A protein surface that mixes charged, polar and oily side chains poses a double problem: a binder must cover the nonpolar parts while giving a partner to each polar group it takes out of water. The surface here belongs to a RelE/ParE family toxin from a type II toxin-antitoxin system of Rhodobacterales, and the binder is a nanobody.

Target sequence: MKVLLTATAEECLRAIWNHDRHYSETLADGFQRDIDRFMRDMIGDNPEIGHVWHAPRGIRRLIFRKRHNIFYVVRDGSAWILFIFDGRMDINQQIAEAGLDVETLIGRPDV

Starting nanobody: EVQLVESGGGLVQAGGSLRLSCAASGFTGRHYVMYWYRQAPGKEREWVAAIFTSRLTQYADSVKGRFTISRDNSKNTVYLQMNSLKPEDTAVYYCNVFVRLSGGKFADYWGQGTQVTVSS

Backbone model:
């Protein structure tokens, strides 16, 4: 199944890179490659691999390297990566307050 | 050219509140994350908060529950509402946008900063 990143998910990846580069640009680049491969291989090969996190909206959660929570939905034959959060942050209320409007997040990616 | 201008800093007593603004101009193209950083005298610059185009927010642990970041996309302006201020919040507050360019390059855009001083 095709794995697609929302604009918000791309922003999340850039934010992770921006944080990681303070320690090593080589490690920051490696992480980006590794998480991209992980999402395409794991979710692409088995779209149901993530735990159901929000049943009414069909949002699934998959954890990368015990820290990064990958949130995605399956829509129109594709797996859409909605956002990616570091598990050390209190993300539960922030996800709720971000207005989990899946259709808006996967809508027109270009503006 | 990209420009970031912070405002709203000042002197406030502990327990008080301030609202910072960051007006951004000169951006063309896509979505970007806006950040607040701060730097106290003699310390390294530290991340405070981030807000995404979707209005998703992230906060440093030291400010959670006291600071609120918000965004007006129509004005390209980001706000930092700072409540329950403590002397340790005393710093220059910077607005920042990070953009990854093609070819493995990147650009950091920083404002000039606005001073926040919290007296005990």
């Amino acid at each position: 199944m095709k794995v697609l990143l929302t604009a918000t998910a791309e922003e999340c990846l850039r934010a992770i890179w921006n944080h990681d580069r303070h320690y090593s640009e080589t490690l920051a680049d490696g992480f980006q490659r590794d998480i991209d491969r992980f999402m395409r291989d794991m979710i692409g090969d088995n779209p149901e691999i993530g735990h159901v996190w929000h049943a009414p909206r069909g949002i699934r959660r998959l954890i990368f390297r015990k820290r990064h929570n990958i949130f995605y939905v399956v829509r129109d034959g594709s797996a859409w990566i909605l956002f990616i959060f570091d598990g050390r942050m209190d993300i539960n209320q922030q996800i709720a307050e971000a207005g989990l409007d899946v259709e808006t997040l996967i809508g027109r990616p270009d503006v | 050219e990209v420009q970031l201008v912070e405002s709203g800093g000042g002197l406030v007593q502990a327990g008080g509140s301030l609202r910072l603004s960051c007006a951004a101009s000169g951006f063309t193209g896509r979505h970007y994350v806006m950040y607040w950083y701060r730097q106290a005298p003699g310390k390294e610059r530290e991340w405070v908060a981030a807000i995404f185009t979707s209005r998703l927010t992230q906060y440093a642990d030291s400010v959670k529950g006291r600071f609120t970041i918000s965004r007006d996309n129509s004005k390209n302006t980001v706000y930092l509402q700072m409540n329950s201020l403590k002397p340790e919040d005393t710093a220059v507050y910077y607005c920042n946008v990070f953009v990854r360019l093609s070819g493995g390059k990147f650009a950091d855009y920083w404002g000039q900063g606005t001073q926040v001083t919290v007296s005990s």

Residues are numbered sequentially along each chain, without an antibody numbering scheme. Every structure and outcome below comes from computation, and none from an assay. Each round alters the baseline, the best design so far, and is judged against it.

Round one combines F52G in the nanobody's CDR2 loop with F98N in CDR3. Phe52 rests against the target's Glu11 and Cys12, and Phe98 against its Trp17, Asn18 and Arg21. The sequence containing both changes is predicted to bind much more loosely. No reliable pose emerges. Losing two rings probably removes substantial buried surface, but their shares cannot be separated.

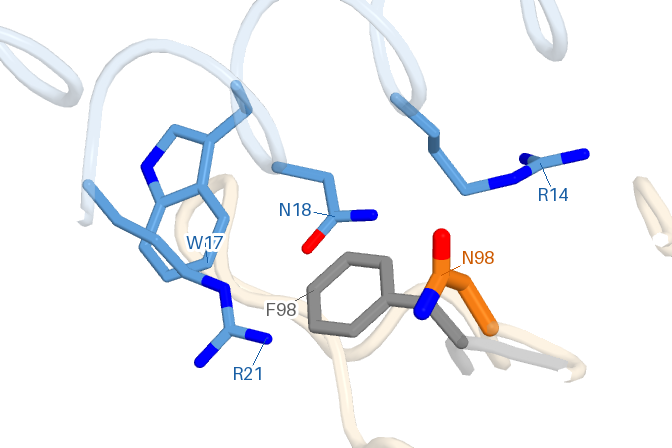
F98N, with the variant overlaid on the earlier pose, shows the old side chain in gray, the new in orange, and the target's Arg14, Trp17, Asn18 and Arg21 in blue. These views use one predicted model apiece and draw its polar contacts as dashes; the text goes by what most predictions agree on, which may be fewer bonds.

Round two, F52Y, adds a hydroxyl to the ring beside the target's Glu11 and Cys12. The predicted interaction suffers. The variant cannot be placed with confidence, so contacts offer no explanation, and the starting design remains the baseline.

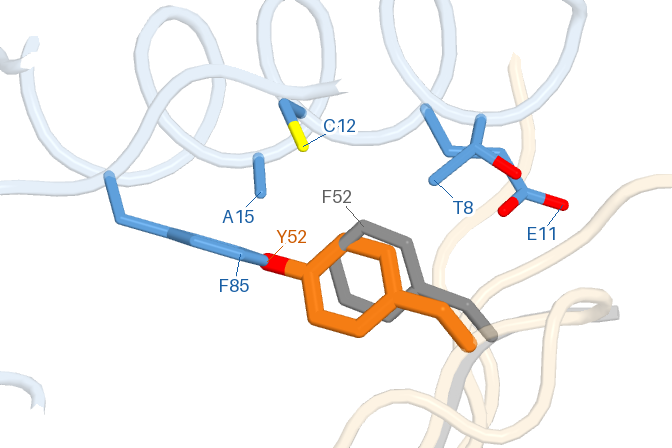
F52Y is shown with the target's Thr8, Glu11, Cys12, Ala15 and Phe85.

Round three pairs Y32H in CDR1 with F106S in CDR3. Tyr32 makes a backbone hydrogen bond to the target's Glu11, while Phe106 lies against its Trp17 and Arg21. Predicted binding stays about where it was, and neither change is kept. His32 preserves the backbone bond, Ser106 only grazes Trp17, and the binder's Thr57 gains a hydrogen bond to the target's Gln94. Either the ring at 106 contributes little or its loss is offset.

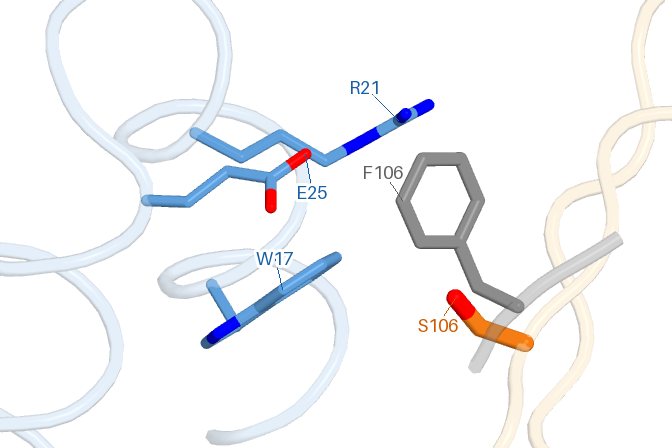
F106S is shown with the target's Trp17, Arg21 and Glu25.

Round four makes S54F in CDR2, where serine touches the target's Thr8, together with F106Y, at the ring on its Trp17 and Arg21. This sequence is predicted to bind more tightly and becomes the baseline. Both new residues keep those partners. Elsewhere, the binder's Tyr35 gains a hydrogen bond to the target's Asn18, Phe52 reaches its Ala15, and Leu56 its Ile91. The interface may be settling more closely, though neither change can be credited alone.

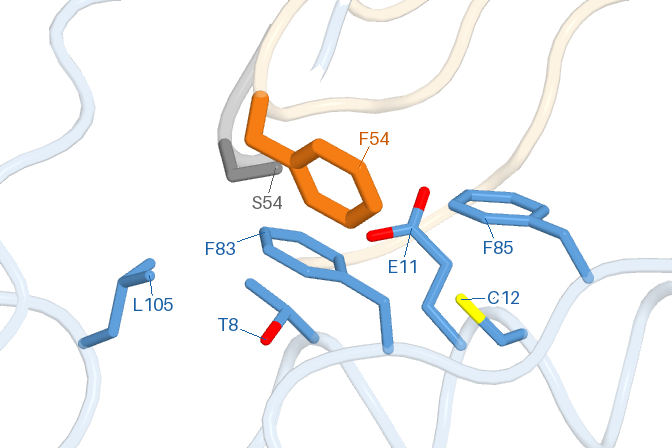
S54F is shown with the target's Thr8, Glu11, Cys12, Phe83, Phe85 and Leu105.

Round five, F98W, enlarges the ring that meets the target's Trp17, Asn18 and Arg21. The modelled interaction suffers badly. Tryptophan touches Trp17, reaches the target's Arg14 and hydrogen-bonds to Asn18, but leaves Arg21. The larger ring may fit this stretch of helix less well, and a new hydrogen bond is no guarantee of a gain.

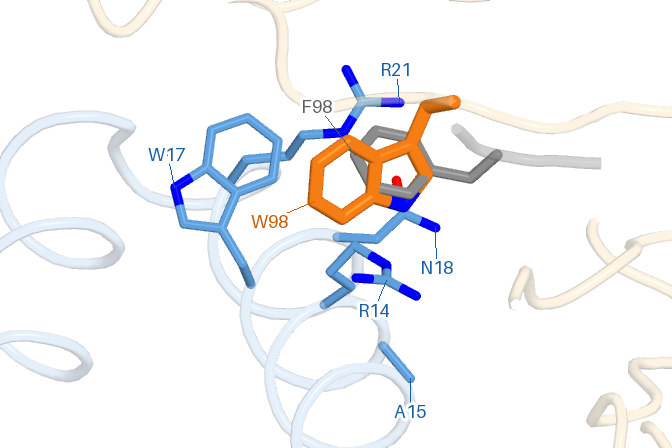
F98W is shown with the target's Arg14, Ala15, Trp17, Asn18 and Arg21.

Round six returns to F52Y on the current baseline, where Phe52 contacts the target's Glu11, Cys12, Ala15 and Phe85. Predicted binding stays about level, so phenylalanine remains. Tyrosine keeps the same partners, while the binder's Tyr106 picks up the target's Glu25 and Leu56 loses its Phe83. Compared with round two, this suggests that tolerance of the hydroxyl depends on the surrounding interface.

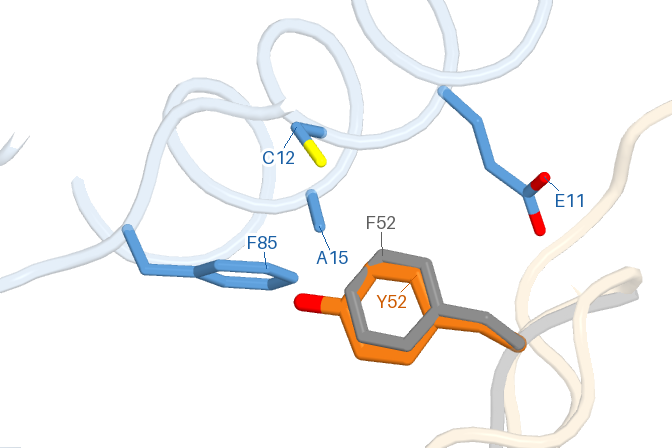
F52Y is shown with the target's Glu11, Cys12, Ala15 and Phe85.

Round seven is T53S, at a CDR2 residue that hydrogen-bonds to the target's Glu11 through both backbone and side chain. The serine variant is predicted to bind more tightly and is carried forward. Both bonds persist, and the binder's Leu56 loses touch with the target's Phe83. The contacts do not explain the gain, though shedding a methyl group might let the loop sit more comfortably.

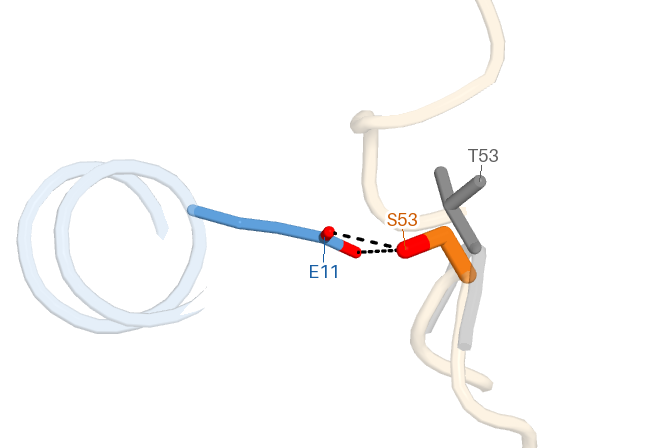
T53S is shown with the target's Glu11.

Round eight tests T57H in CDR2, where threonine now makes backbone and side-chain hydrogen bonds to the target's Gln94. The predicted interaction is essentially unaffected, and threonine stays. Histidine retains the backbone bond and replaces the other with packing, apparently an even trade.

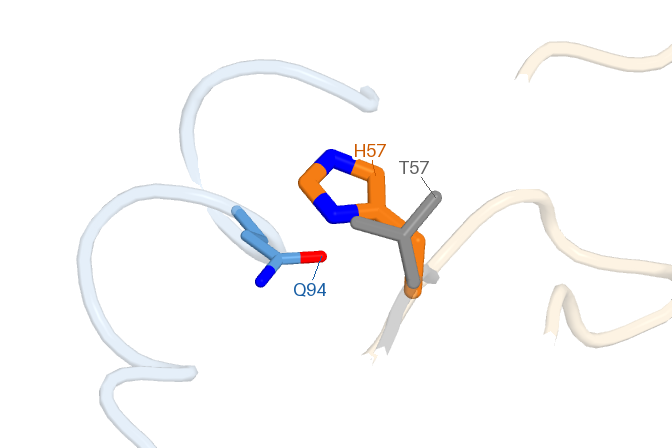
T57H is shown with the target's Gln94.

Round nine, Y32L, replaces a tyrosine that by now only brushes the target's Glu11. Computed binding stays much the same, as does the baseline. Leucine is equally peripheral, which probably explains the indifference. The binder's Arg100 gains contact with the target's Trp17 and a salt bridge to its Asp29, without evident benefit.

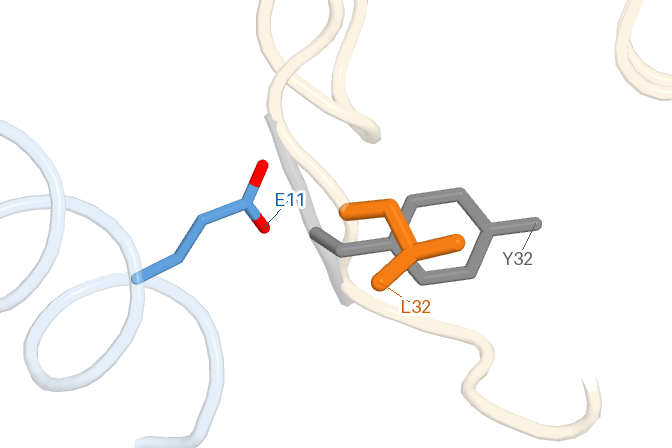
Y32L is shown with the target's Glu11.

Round ten joins Y32H, at that same marginal contact, with F52M, at the ring on the target's Glu11, Cys12, Ala15 and Phe85. This sequence is predicted to bind more loosely. His32 remains marginal, Met52 loses Ala15 and Phe85, and the binder's Leu56 loses the target's Ile91. A flexible chain may cover this patch less well than a flat ring, although methionine is never tested alone.

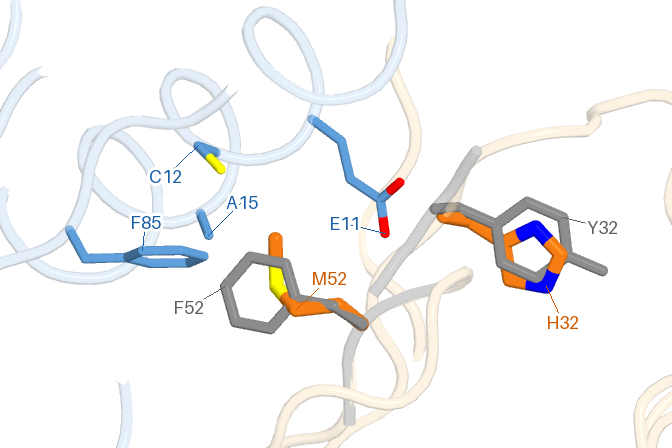
F52M and Y32H are shown with the target's Glu11, Cys12, Ala15 and Phe85.

Round eleven combines F54Y and F98L. Phe54 now sits against the target's Thr8, Glu11, Phe83 and Phe85, and Phe98 against its Arg14, Trp17, Asn18 and Arg21. The predicted interaction suffers severely, and no trustworthy pose is found. A hydroxyl among nonpolar neighbors, the loss of a ring, or both could be responsible.

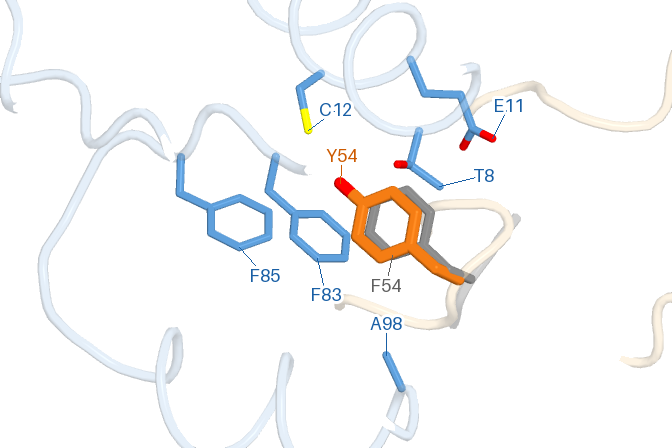
F54Y is shown with the target's Thr8, Glu11, Cys12, Phe83, Phe85 and Ala98.

Round twelve, Y35F, removes the hydroxyl from a CDR1 tyrosine that hydrogen-bonds to the target's Asn18. Predicted binding gets worse. Phenylalanine lies against the target's Ala15 and Asn18, and the binder's Asn96 now bonds to Asn18 instead. Since the ring remains, the hydroxyl's bond seems worth more than these replacements.

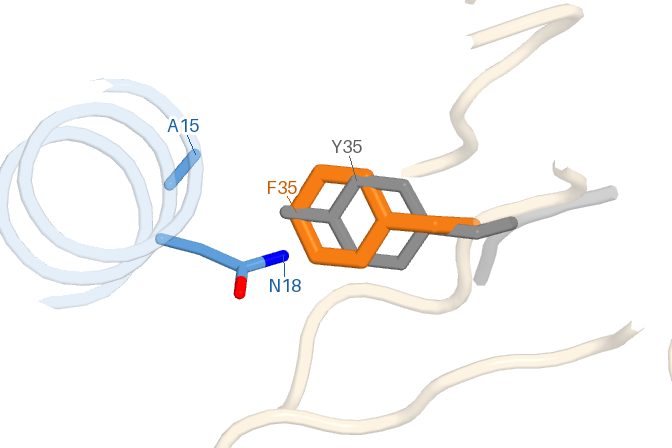
Y35F is shown with the target's Ala15 and Asn18.

Round thirteen makes S53D, at the serine whose backbone and hydroxyl both bond to the target's Glu11. The aspartate variant is predicted to bind far more loosely. It has no dependable pose, but chemistry suggests a reason: a carboxylate would repel the glutamate, to which serine and threonine can each donate a hydrogen bond.

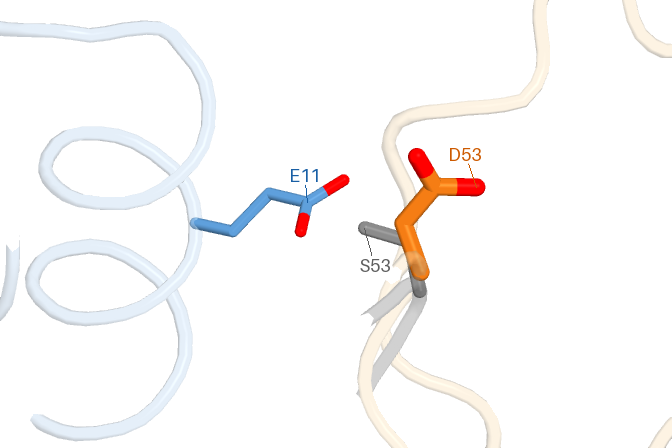
S53D is shown with the target's Glu11.

Round fourteen is L56I in CDR2, where leucine contacts the target's Phe85, Ile91 and Gln94. The modelled interaction benefits, and this variant becomes the baseline. Isoleucine keeps Phe85 and Gln94 and exchanges Ile91 for the target's Ile95. The two side chains are isomers, so the gain probably comes from shape.

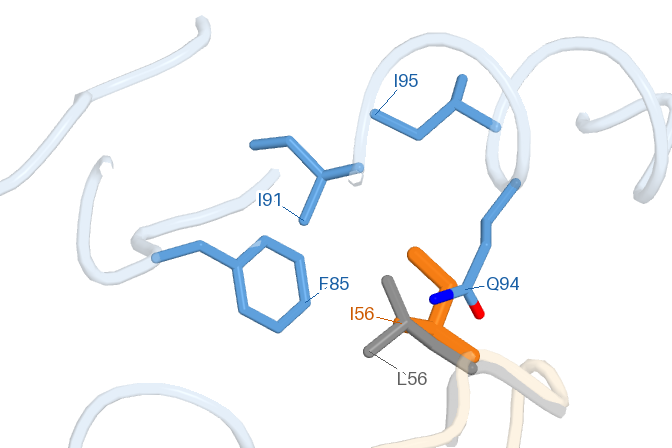
L56I is shown with the target's Phe85, Ile91, Gln94 and Ile95.

Round fifteen, R100E, reverses the charge of a CDR3 residue that makes only glancing contact with the target's Arg14. Predicted binding stays roughly where it was, and arginine is retained. Glutamate does form a salt bridge with Arg14, but the cost of stripping water from two charges may cancel their attraction.

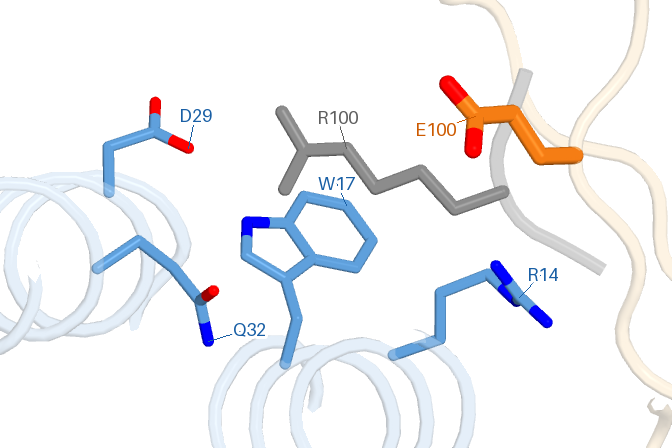
R100E is shown with the target's Arg14, Trp17, Asp29 and Gln32.

Round sixteen, F98R, substitutes arginine for the ring on the target's Trp17, Asn18 and Arg21. This sequence is predicted to bind much more loosely and yields no confident placement. A positive charge near the target's Arg14 and Arg21 is plausibly unwelcome, and the poor showing of tryptophan suggests that phenylalanine's shape matters too.

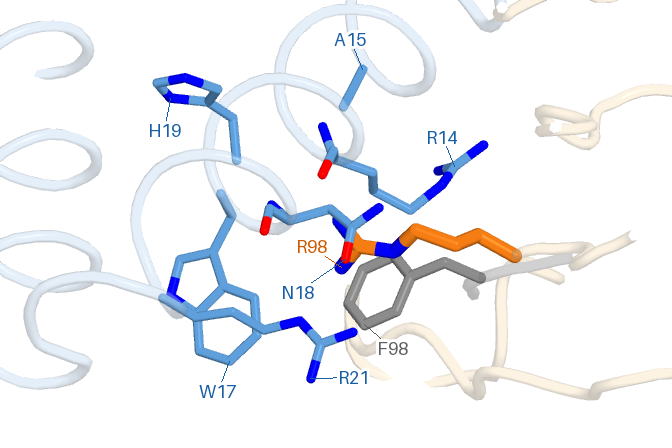
F98R, with the variant overlaid on the earlier pose, is shown with the target's Arg14, Ala15, Trp17, Asn18, His19 and Arg21.

The best design overall is the baseline from round fourteen, carrying T53S, S54F, L56I and F106Y. It has a confidently modelled interface and is predicted to bind far better than the start.

Final nanobody: EVQLVESGGGLVQAGGSLRLSCAASGFTGRHYVMYWYRQAPGKEREWVAAIFSFRITQYADSVKGRFTISRDNSKNTVYLQMNSLKPEDTAVYYCNVFVRLSGGKYADYWGQGTQVTVSS

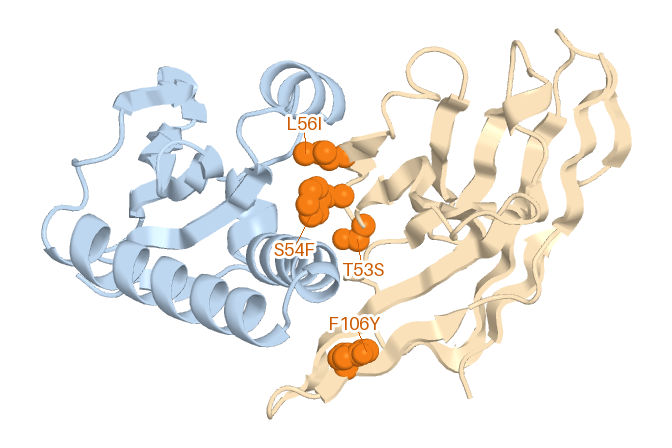
The final complex shows the target in pale blue, the binder in pale orange, and the side chains that differ from the start as orange spheres.

Against this target, the predictions favor a largely nonpolar CDR2 covering the helix around the target's Glu11 and the strand bearing its Phe83 and Phe85. That means phenylalanine at binder position 52 and isoleucine at 56, with Phe54 supported only in combination with Tyr106. They favor a small neutral hydrogen-bond donor at binder position 53, facing Glu11, with serine ahead of threonine. Farther along the target's helix, they favor the binder's Tyr35 bonding to Asn18 and its Phe98 spanning Trp17, Asn18 and Arg21.

Binder positions 32, 57 and 100 tolerate the substitutions tried, and 106 appears forgiving. The predictions argue against a negative charge at 53, removing the hydroxyl at 35, giving up the ring at 52, and replacing Phe98, since every variant lacking it fares far worse. An extra hydrogen bond or salt bridge appears to count for less here than side chains that fit the surface.